# An antibody Fv against a Holdemania ubiquitin-like domain

The starting design is an antibody Fv whose loops sit across strands, loops and a helix of a ubiquitin-like domain-containing protein from Holdemania. Every structure and binding outcome described here is computed, not measured.

Target sequence: MGKEVLLCFELVCSGARFECSVDPALSLQEIVEGLQEMCPAEIREEFDLSQPLILCDAQEHKILDEQKTAAQLRLDDGFKILIY

Starting design: VH: QVQLVQSGAEVKKPGSSVKVSCKASGGNFNKFPVSWVRQAPGQGLEYLGWIIPEIDVPKYNEKFKGRVTITADKSTSTAYMELSSLRSEDTAVYYCARNFFSNEGKPSKEDYWGQGTMVTVSS VL: DVVMTQSPLSLPVTLGQPASISCRSSQSPQSSYGTLSLYWFQQRPGQSPRRLIYKASKLDSGVPDRFSGSGSGTDFTLKISRVEAEDVGVYYCMQVHNHLATFGQGTKLEIK

Predicted complex (target, then binder):
Amino acid sequence: MGKEVLLCFELVCSGARFECSVDPALSLQEIVEGLQEMCPAEIREEFDLSQPLILCDAQEHKILDEQKTAAQLRLDDGFKILIY
Amino acid sequence: QVQLVQSGAEVKKPGSSVKVSCKASGGNFNKFPVSWVRQAPGQGLEYLGWIIPEIDVPKYNEKFKGRVTITADKSTSTAYMELSSLRSEDTAVYYCARNFFSNEGKPSKEDYWGQGTMVTVSS
Amino acid sequence: DVVMTQSPLSLPVTLGQPASISCRSSQSPQSSYGTLSLYWFQQRPGQSPRRLIYKASKLDSGVPDRFSGSGSGTDFTLKISRVEAEDVGVYYCMQVHNHLATFGQGTKLEIK
Repeated sequence: MGKEVLLCFELVCSGARFECSVDPALSLQEIVEGLQEMCPAEIREEFDLSQPLILCDAQEHKILDEQKTAAQLRLDDGFKILIY
Repeated sequence: QVQLVQSGAEVKKPGSSVKVSCKASGGNFNKFPVSWVRQAPGQGLEYLGWIIPEIDVPKYNEKFKGRVTITADKSTSTAYMELSSLRSEDTAVYYCARNFFSNEGKPSKEDYWGQGTMVTVSS
Repeated sequence: DVVMTQSPLSLPVTLGQPASISCRSSQSPQSSYGTLSLYWFQQRPGQSPRRLIYKASKLDSGVPDRFSGSGSGTDFTLKISRVEAEDVGVYYCMQVHNHLATFGQGTKLEIK
């Protein structure tokens, strides 16, 4: 409902990339959980095979705390996240 | 097929350091974690930590904080585990492993382990 | 700290008979994404460990279907429907929490 932020994800195993506009009050865990639910079957299978997921800041190469909100993590439009 | 070959056995004095290598072939070394696990004689498995070589940031079991250093050399596809300030209770077989809790070899789900490196700490 | 407790620690079994190994964790292995980060490993004498089961119940590639895993909450079980001589070894449960693994103390399976 408020201003959304555009996040860019890459699944490291396949190199698949996708973008998602999200409510910044959602935790990163909630965002990725919703993403898995919306994916086509072949992408969902990659999520399933990659569990537990490791989420990394693609630029700074830091592990992201998925319990924090996008706002708390200060994720801006176009922020790139690697999913291992 | 992923293969992991570790460096040979080491005998060390208390207070010194050891650095075990783990050379990978097959798979994608840079993009997937290398884990380190040890096993003291007659004891269970104990997790040390991991590194994703591409991001070059390790994560450590807090029990070993300050004594363990995990690194990777992307040019040689080799991971390293260094344990400092050695004590007799650090005597163990040290293993590297890949695909421990992430997936590298689609479509199959399978882990890969090195052969183990015996480190003996004695005076 | 996560604590993983296995029972029994020693399990003598007659060839062809079932075996059951329990694992209790101090906290749920349910991940942030709703999956169970609970694993079972086998270590045969003189060998490196090998994962058998991921997600509490899914078999790794090449693992015989006589192995099965089950459980929920904090209580998990590995079963072997008919023990074979090659099953001798030590079995470990493991949980991943905050991207770090914790092993149980192991269950030594022996043929009596």

The prefixes H: and L: mark the binder's heavy and light chains, each numbered sequentially; target residues have no prefix. CDR-H2 covers I54, C56, H61, I63 and Y84 on the strands, while CDR-H1 meets V12 and C13. CDR-H3 and the light chain share the loop from D48 to L53, and CDR-L1 reaches the helix at Q29 and V32. Each variant is built on the template, the best design so far.

## 1. H:K31Y + H:V57T + L:T35N

H:K31 rests on V12, H:V57 grazes H61, and L:T35 meets Q51. Predicted affinity declines from the template's.

H:Y31 adds Y84, L:N35 keeps Q51, and H:T57 has no steady partner. A polar group at H:57 may suit the strand surface poorly, but the contacts give no clear explanation.

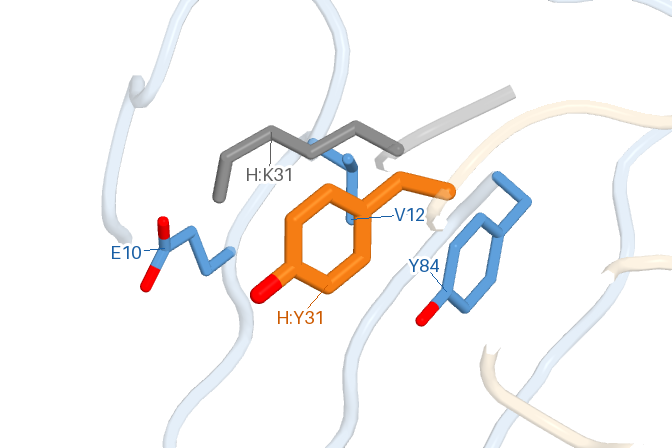
H:K31Y near E10, V12 and Y84, with the old side chain gray, the new one orange and target residues blue. Here and below, any dashes link polar atoms that lie close in one sampled model; the description keeps to bonds found in a majority of the models.

## 2. H:N28S + H:K59M + L:T35Y

H:N28 has no steady contact, H:K59 skims I63, and L:T35 lies against Q51. The variant is predicted to bind better and becomes the template.

L:Y35 spans Q51 and P52, while the other two positions gain nothing. Aromatic rings pack well against proline, which may outweigh the contacts L:K55 loses, though no mutation is tested alone.

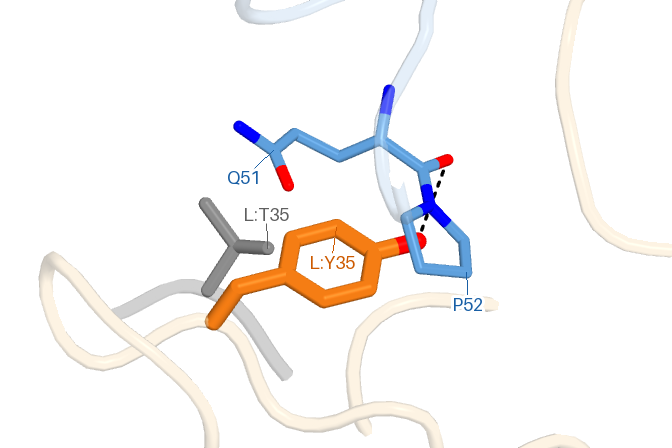
L:T35Y beside Q51 and P52.

## 3. H:V57I + H:M59K + H:G105P

H:V57 now contacts H61 and I63, H:M59 brushes I63, and H:G105 grazes C13, E46, L49 and S50. Computed affinity worsens.

H:P105 meets C13, but H:I57 only skims H61, H:K59 disengages, and H:I55 loses a backbone hydrogen bond to H61. A looser hold by CDR-H2 is a plausible cause.

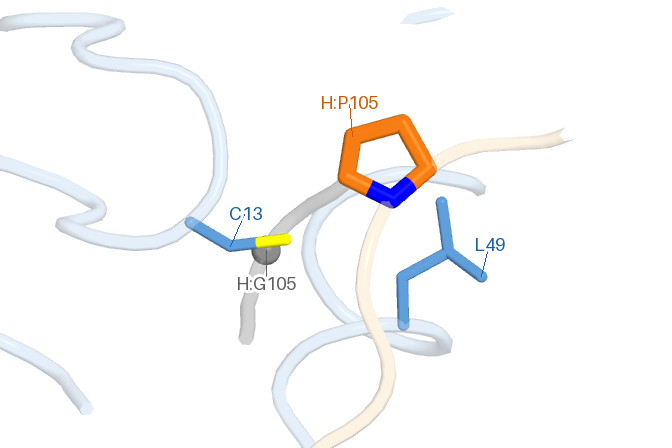
H:G105P near C13 and L49, with the old binder laid onto the new pose.

## 4. H:F101L + H:P107Y + L:H99N

H:F101 sits on P52, H:P107 brushes L49, and L:H99 covers I54. Set against the template, this is a weaker binder in the model.

H:L101 and L:N99 make only glancing contacts, and H:Y107 finds no steady partner. The smaller replacements probably cover P52 and I54 less fully than the two rings do.

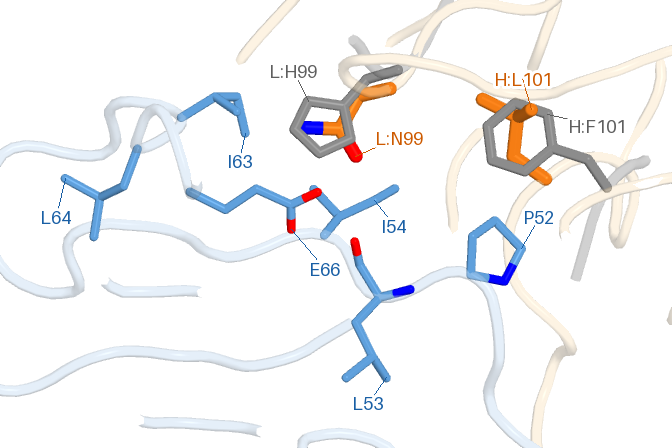
L:H99N and H:F101L around P52, L53, I54 and I63.

## 5. H:I52F + L:Y35S + L:Y39W

H:I52 contacts Y84, L:Y35 covers Q51 and P52, and L:Y39 grazes P52. Predicted affinity falls steeply.

The model cannot place this variant reliably, so its contacts are unknown. Crowding by two larger residues and removal of the L:Y35 ring are both possible causes.

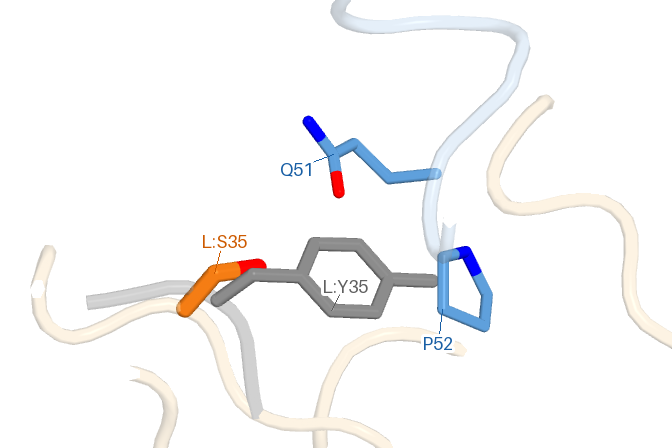
L:Y35S near Q51 and P52, with the variant laid onto the template's pose.

## 6. H:G105L + L:Y33N + L:A101P

H:G105 lightly meets the target's loops, L:Y33 rests on E33, and L:A101 has no steady contact. The variant is expected to bind less well.

L:N33 keeps E33 and adds a backbone hydrogen bond, but neither H:L105 nor L:P101 engages. H:I55 loses Y84 and L:S32 loses Q29, suggesting a cost beyond the mutated sites.

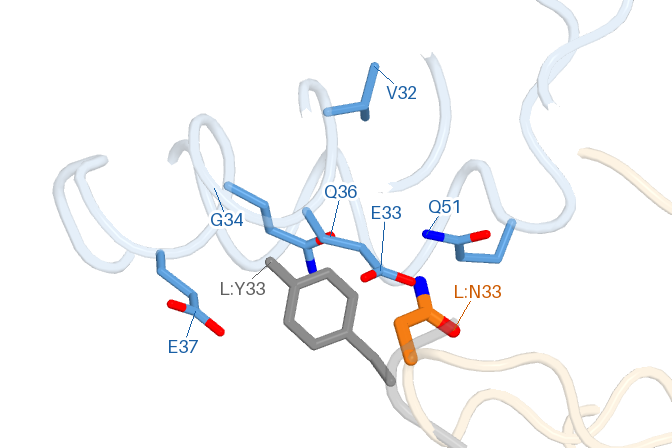
L:Y33N beside V32, E33, G34 and E37.

## 7. H:I52W + H:E104I + L:S37T

H:I52 leans on Y84, H:E104 skims C13 and L49, and L:S37 brushes P52. Computed affinity worsens greatly.

No dependable arrangement of the complex emerges. A second failure with an aromatic residue at H:52 suggests limited room there, although the accompanying mutations could contribute.

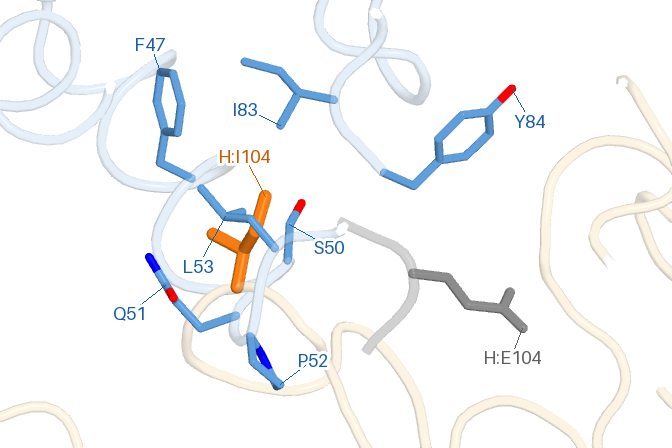
H:E104I near F47, L53, I83 and Y84, with the variant laid onto the template's pose.

## 8. H:F32L + H:G105Y + L:Y35L

H:F32 contacts C13, which H:G105 grazes, and L:Y35 spans Q51 and P52. This is a weaker predicted binder than the template.

The pose shifts. H:Y105 reaches C13 and S14, but H:L32 scarcely meets C13 and L:L35 misses P52. Leucine keeps the hydrophobicity of these rings but apparently lacks their reach.

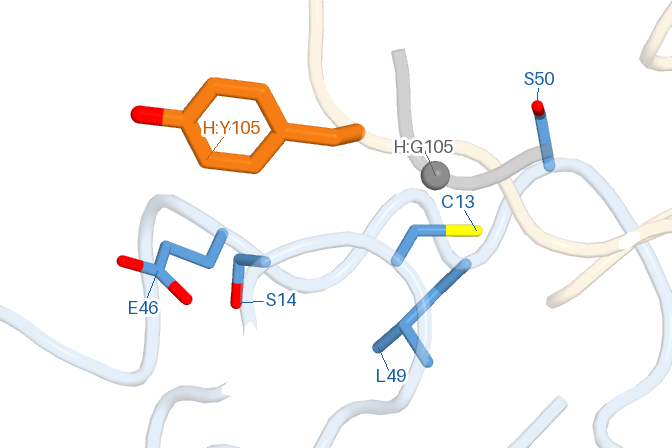
H:G105Y near C13, S14 and E46.

## 9. H:F32Y + H:G105L + L:Y33N

H:F32 and, faintly, H:G105 touch C13, while L:Y33 lies on E33. Modelled affinity declines.

H:Y32 keeps C13, H:L105 meets C13, S14 and E46, and L:N33 bonds to E33 again. As in variant 6, the H:I55 bond to H61 and the L:S32 contact with Q29 disappear, casting suspicion on the two shared mutations.

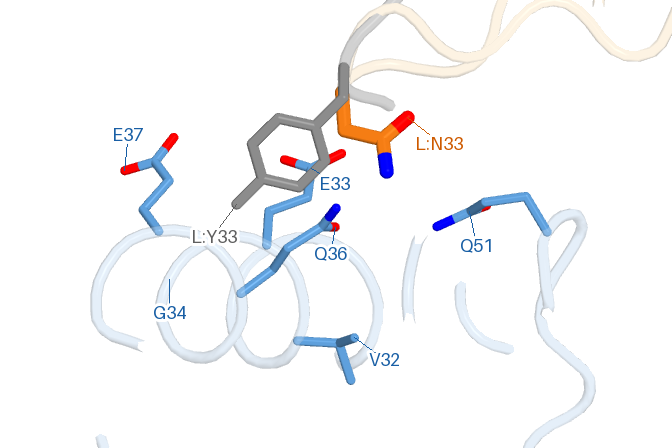
L:Y33N near E33, Q36 and E37.

## 10. H:W50Y + H:F101W + H:E104Q

H:W50 covers I54 and I63, H:F101 sits on P52, and H:E104 just reaches C13 and L49. The variant is predicted to bind far better and becomes the template.

In a shifted pose, H:Y50 keeps both isoleucines and H:W101 bridges P52 and I54. H:Q104 lies against C13 and Y84 and hydrogen-bonds to the backbone of V12 and C13. Unlike glutamate, glutamine can donate hydrogen bonds, and tryptophan offers a broader face than phenylalanine. Both may help, but the three mutations share the credit.

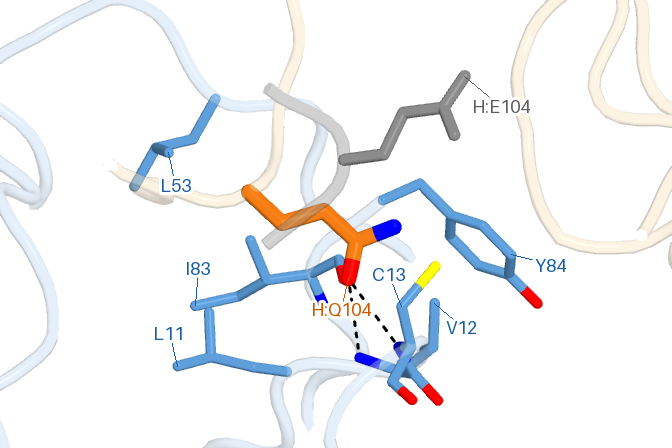
H:E104Q near V12, C13 and Y84, with the old binder laid onto the new pose.

## 11. H:Y50W + L:S31G + L:Y35K

H:Y50 covers I54 and I63, L:S31 hydrogen-bonds to E33, and L:Y35 now touches E33, S50, Q51 and P52. Computed affinity worsens.

H:W50 retains both partners, but L:G31 loses the bond and L:K35 keeps only S50. Reduced CDR-L1 contact is a likely cost, alongside the withdrawal of H:I52 and H:M59 from I63.

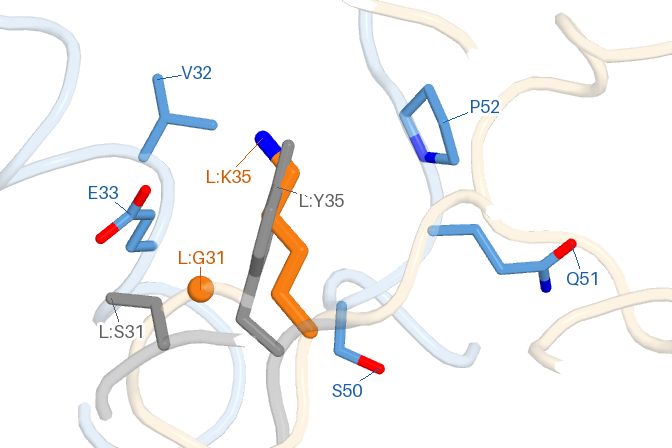
L:Y35K and L:S31G around E33, S50, Q51 and P52.

## 12. H:M59K + H:Q104P + L:Y33N

H:M59 contacts I63, H:Q104 bonds to V12 and C13, and L:Y33 rests on G34 and E37. Against the template, this is a far weaker predicted binder.

H:K59 leaves I63, H:P104 meets L11 and D48, and L:N33 moves to E33 and S50. Proline cannot supply glutamine's side-chain hydrogen bonds, and the several new bonds apparently do not compensate.

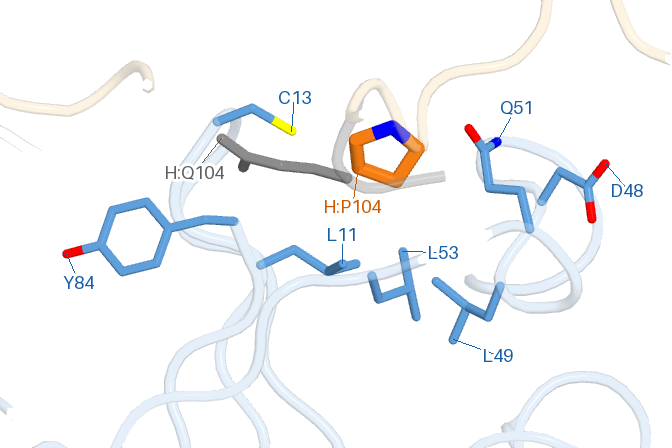
H:Q104P near L11, C13, D48 and Y84.

## 13. H:Y50F + H:N103R + L:Y35N

H:Y50 lies on I54 and I63, H:N103 skims Q51, and L:Y35 bridges helix and loop. Predicted affinity drops sharply.

H:F50 keeps its partners and H:R103 meets Q51. L:N35 bonds to S50 but gives up Q51 and P52. Hydrogen bonds from H:Q104 to C13 and L:L36 to S50 also vanish, so the damage is probably spread over both chains.

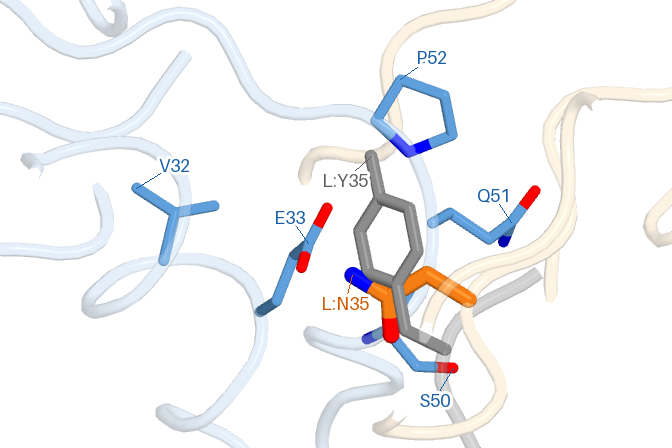
L:Y35N among E33, S50, Q51 and P52.

## 14. H:W101F + L:G34S + L:Y35R

H:W101 spans P52 and I54, L:G34 grazes S50, and L:Y35 counts P52 among its partners. The variant is expected to be less able to bind.

H:F101 keeps only I54, and L:S34 has no steady contact. L:R35 forms a salt bridge with E66 but leaves Q51 and P52. The charge pair seems insufficient to repay the lost packing.

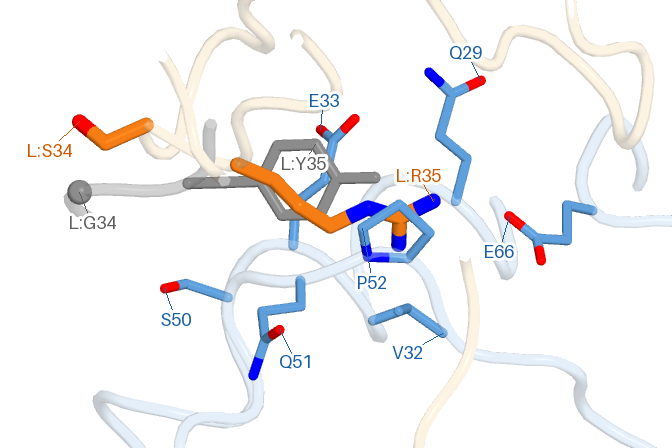
L:Y35R and L:G34S near E33, S50, P52 and E66.

## 15. H:I52W + L:L36Y + L:Y54I

H:I52 contacts I63 and Y84, L:L36 shares a backbone hydrogen bond with S50, and framework residue L:Y54 brushes Q51. Computed affinity is much worse.

The pose shifts, H:W52 meets C13 and Y84, and both new light-chain residues disengage. H:P33 and H:Y50 lose I54, consistent with bulk at H:52 displacing the heavy chain.

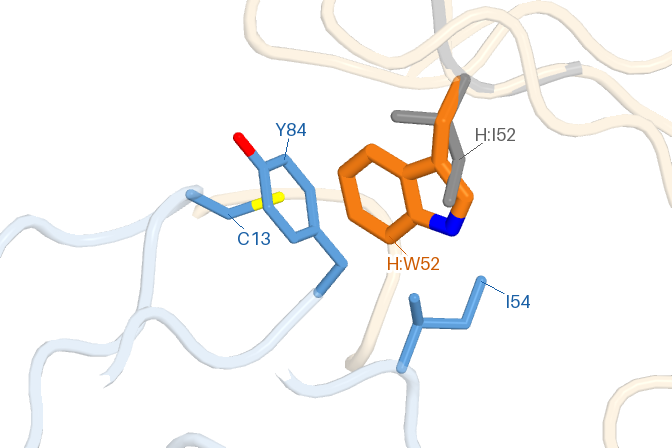
H:I52W near C13, I54 and Y84, with the old binder laid onto the new pose.

## 16. H:V57I + L:G34N + L:Y35R

H:V57 rests on I63, L:G34 skims S50, and L:Y35 covers E33 and S50 through P52. The variant is modelled as a weaker binder than the template.

H:I57 adds K62, while L:N34 makes only faint contacts. L:R35 again pairs with E66 but abandons the S50 loop, suggesting that coverage matters more here than charge.

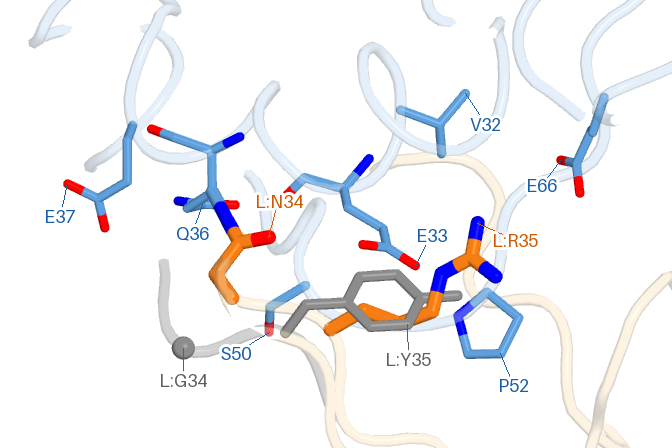
L:Y35R and L:G34N near E33, E37, S50 and E66.

## What the target wants

The best design is variant 10, predicted to bind far better than the start. It carries H:N28S + H:W50Y + H:K59M + H:F101W + H:E104Q + L:T35Y.

Final design: VH: QVQLVQSGAEVKKPGSSVKVSCKASGGSFNKFPVSWVRQAPGQGLEYLGYIIPEIDVPMYNEKFKGRVTITADKSTSTAYMELSSLRSEDTAVYYCARNFWSNQGKPSKEDYWGQGTMVTVSS VL: DVVMTQSPLSLPVTLGQPASISCRSSQSPQSSYGYLSLYWFQQRPGQSPRRLIYKASKLDSGVPDRFSGSGSGTDFTLKISRVEAEDVGVYYCMQVHNHLATFGQGTKLEIK

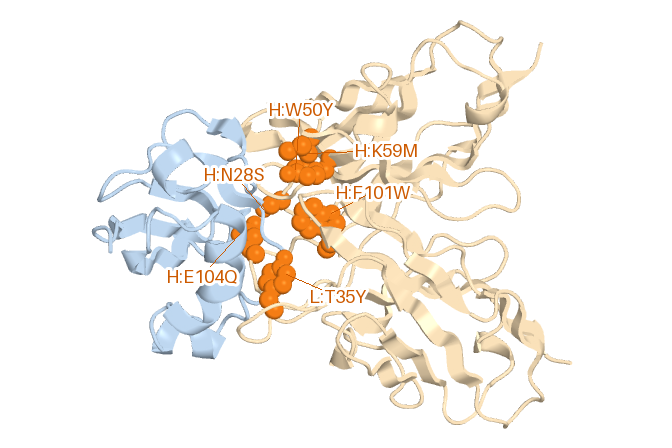
The final complex, with the target pale blue, the binder pale orange and side chains that differ from the start as orange spheres.

Because the mutations come in groups, preferences at single positions remain inferences. The predictions favor aromatic cover for P52, I54 and I63, supplied by L:Y35, H:W101 and H:Y50, with L:H99 alongside. Around these, they favor moderately sized hydrophobic residues on the strands: H:I52, H:I55, H:V57 and H:M59.

The favored polar contacts include the amide of H:Q104 bonding to the backbone of V12 and C13, and L:S31 bonding to E33. In the final model, L:K55 and H:K106 also form salt bridges with D48 and E46, though neither lysine is varied.

The predictions disfavor variants that put an aromatic residue at H:52, restore lysine at H:59, replace H:G105, or remove the tyrosine at L:33 or L:35. In these variants, a new hydrogen bond or salt bridge does not appear to make up for lost packing.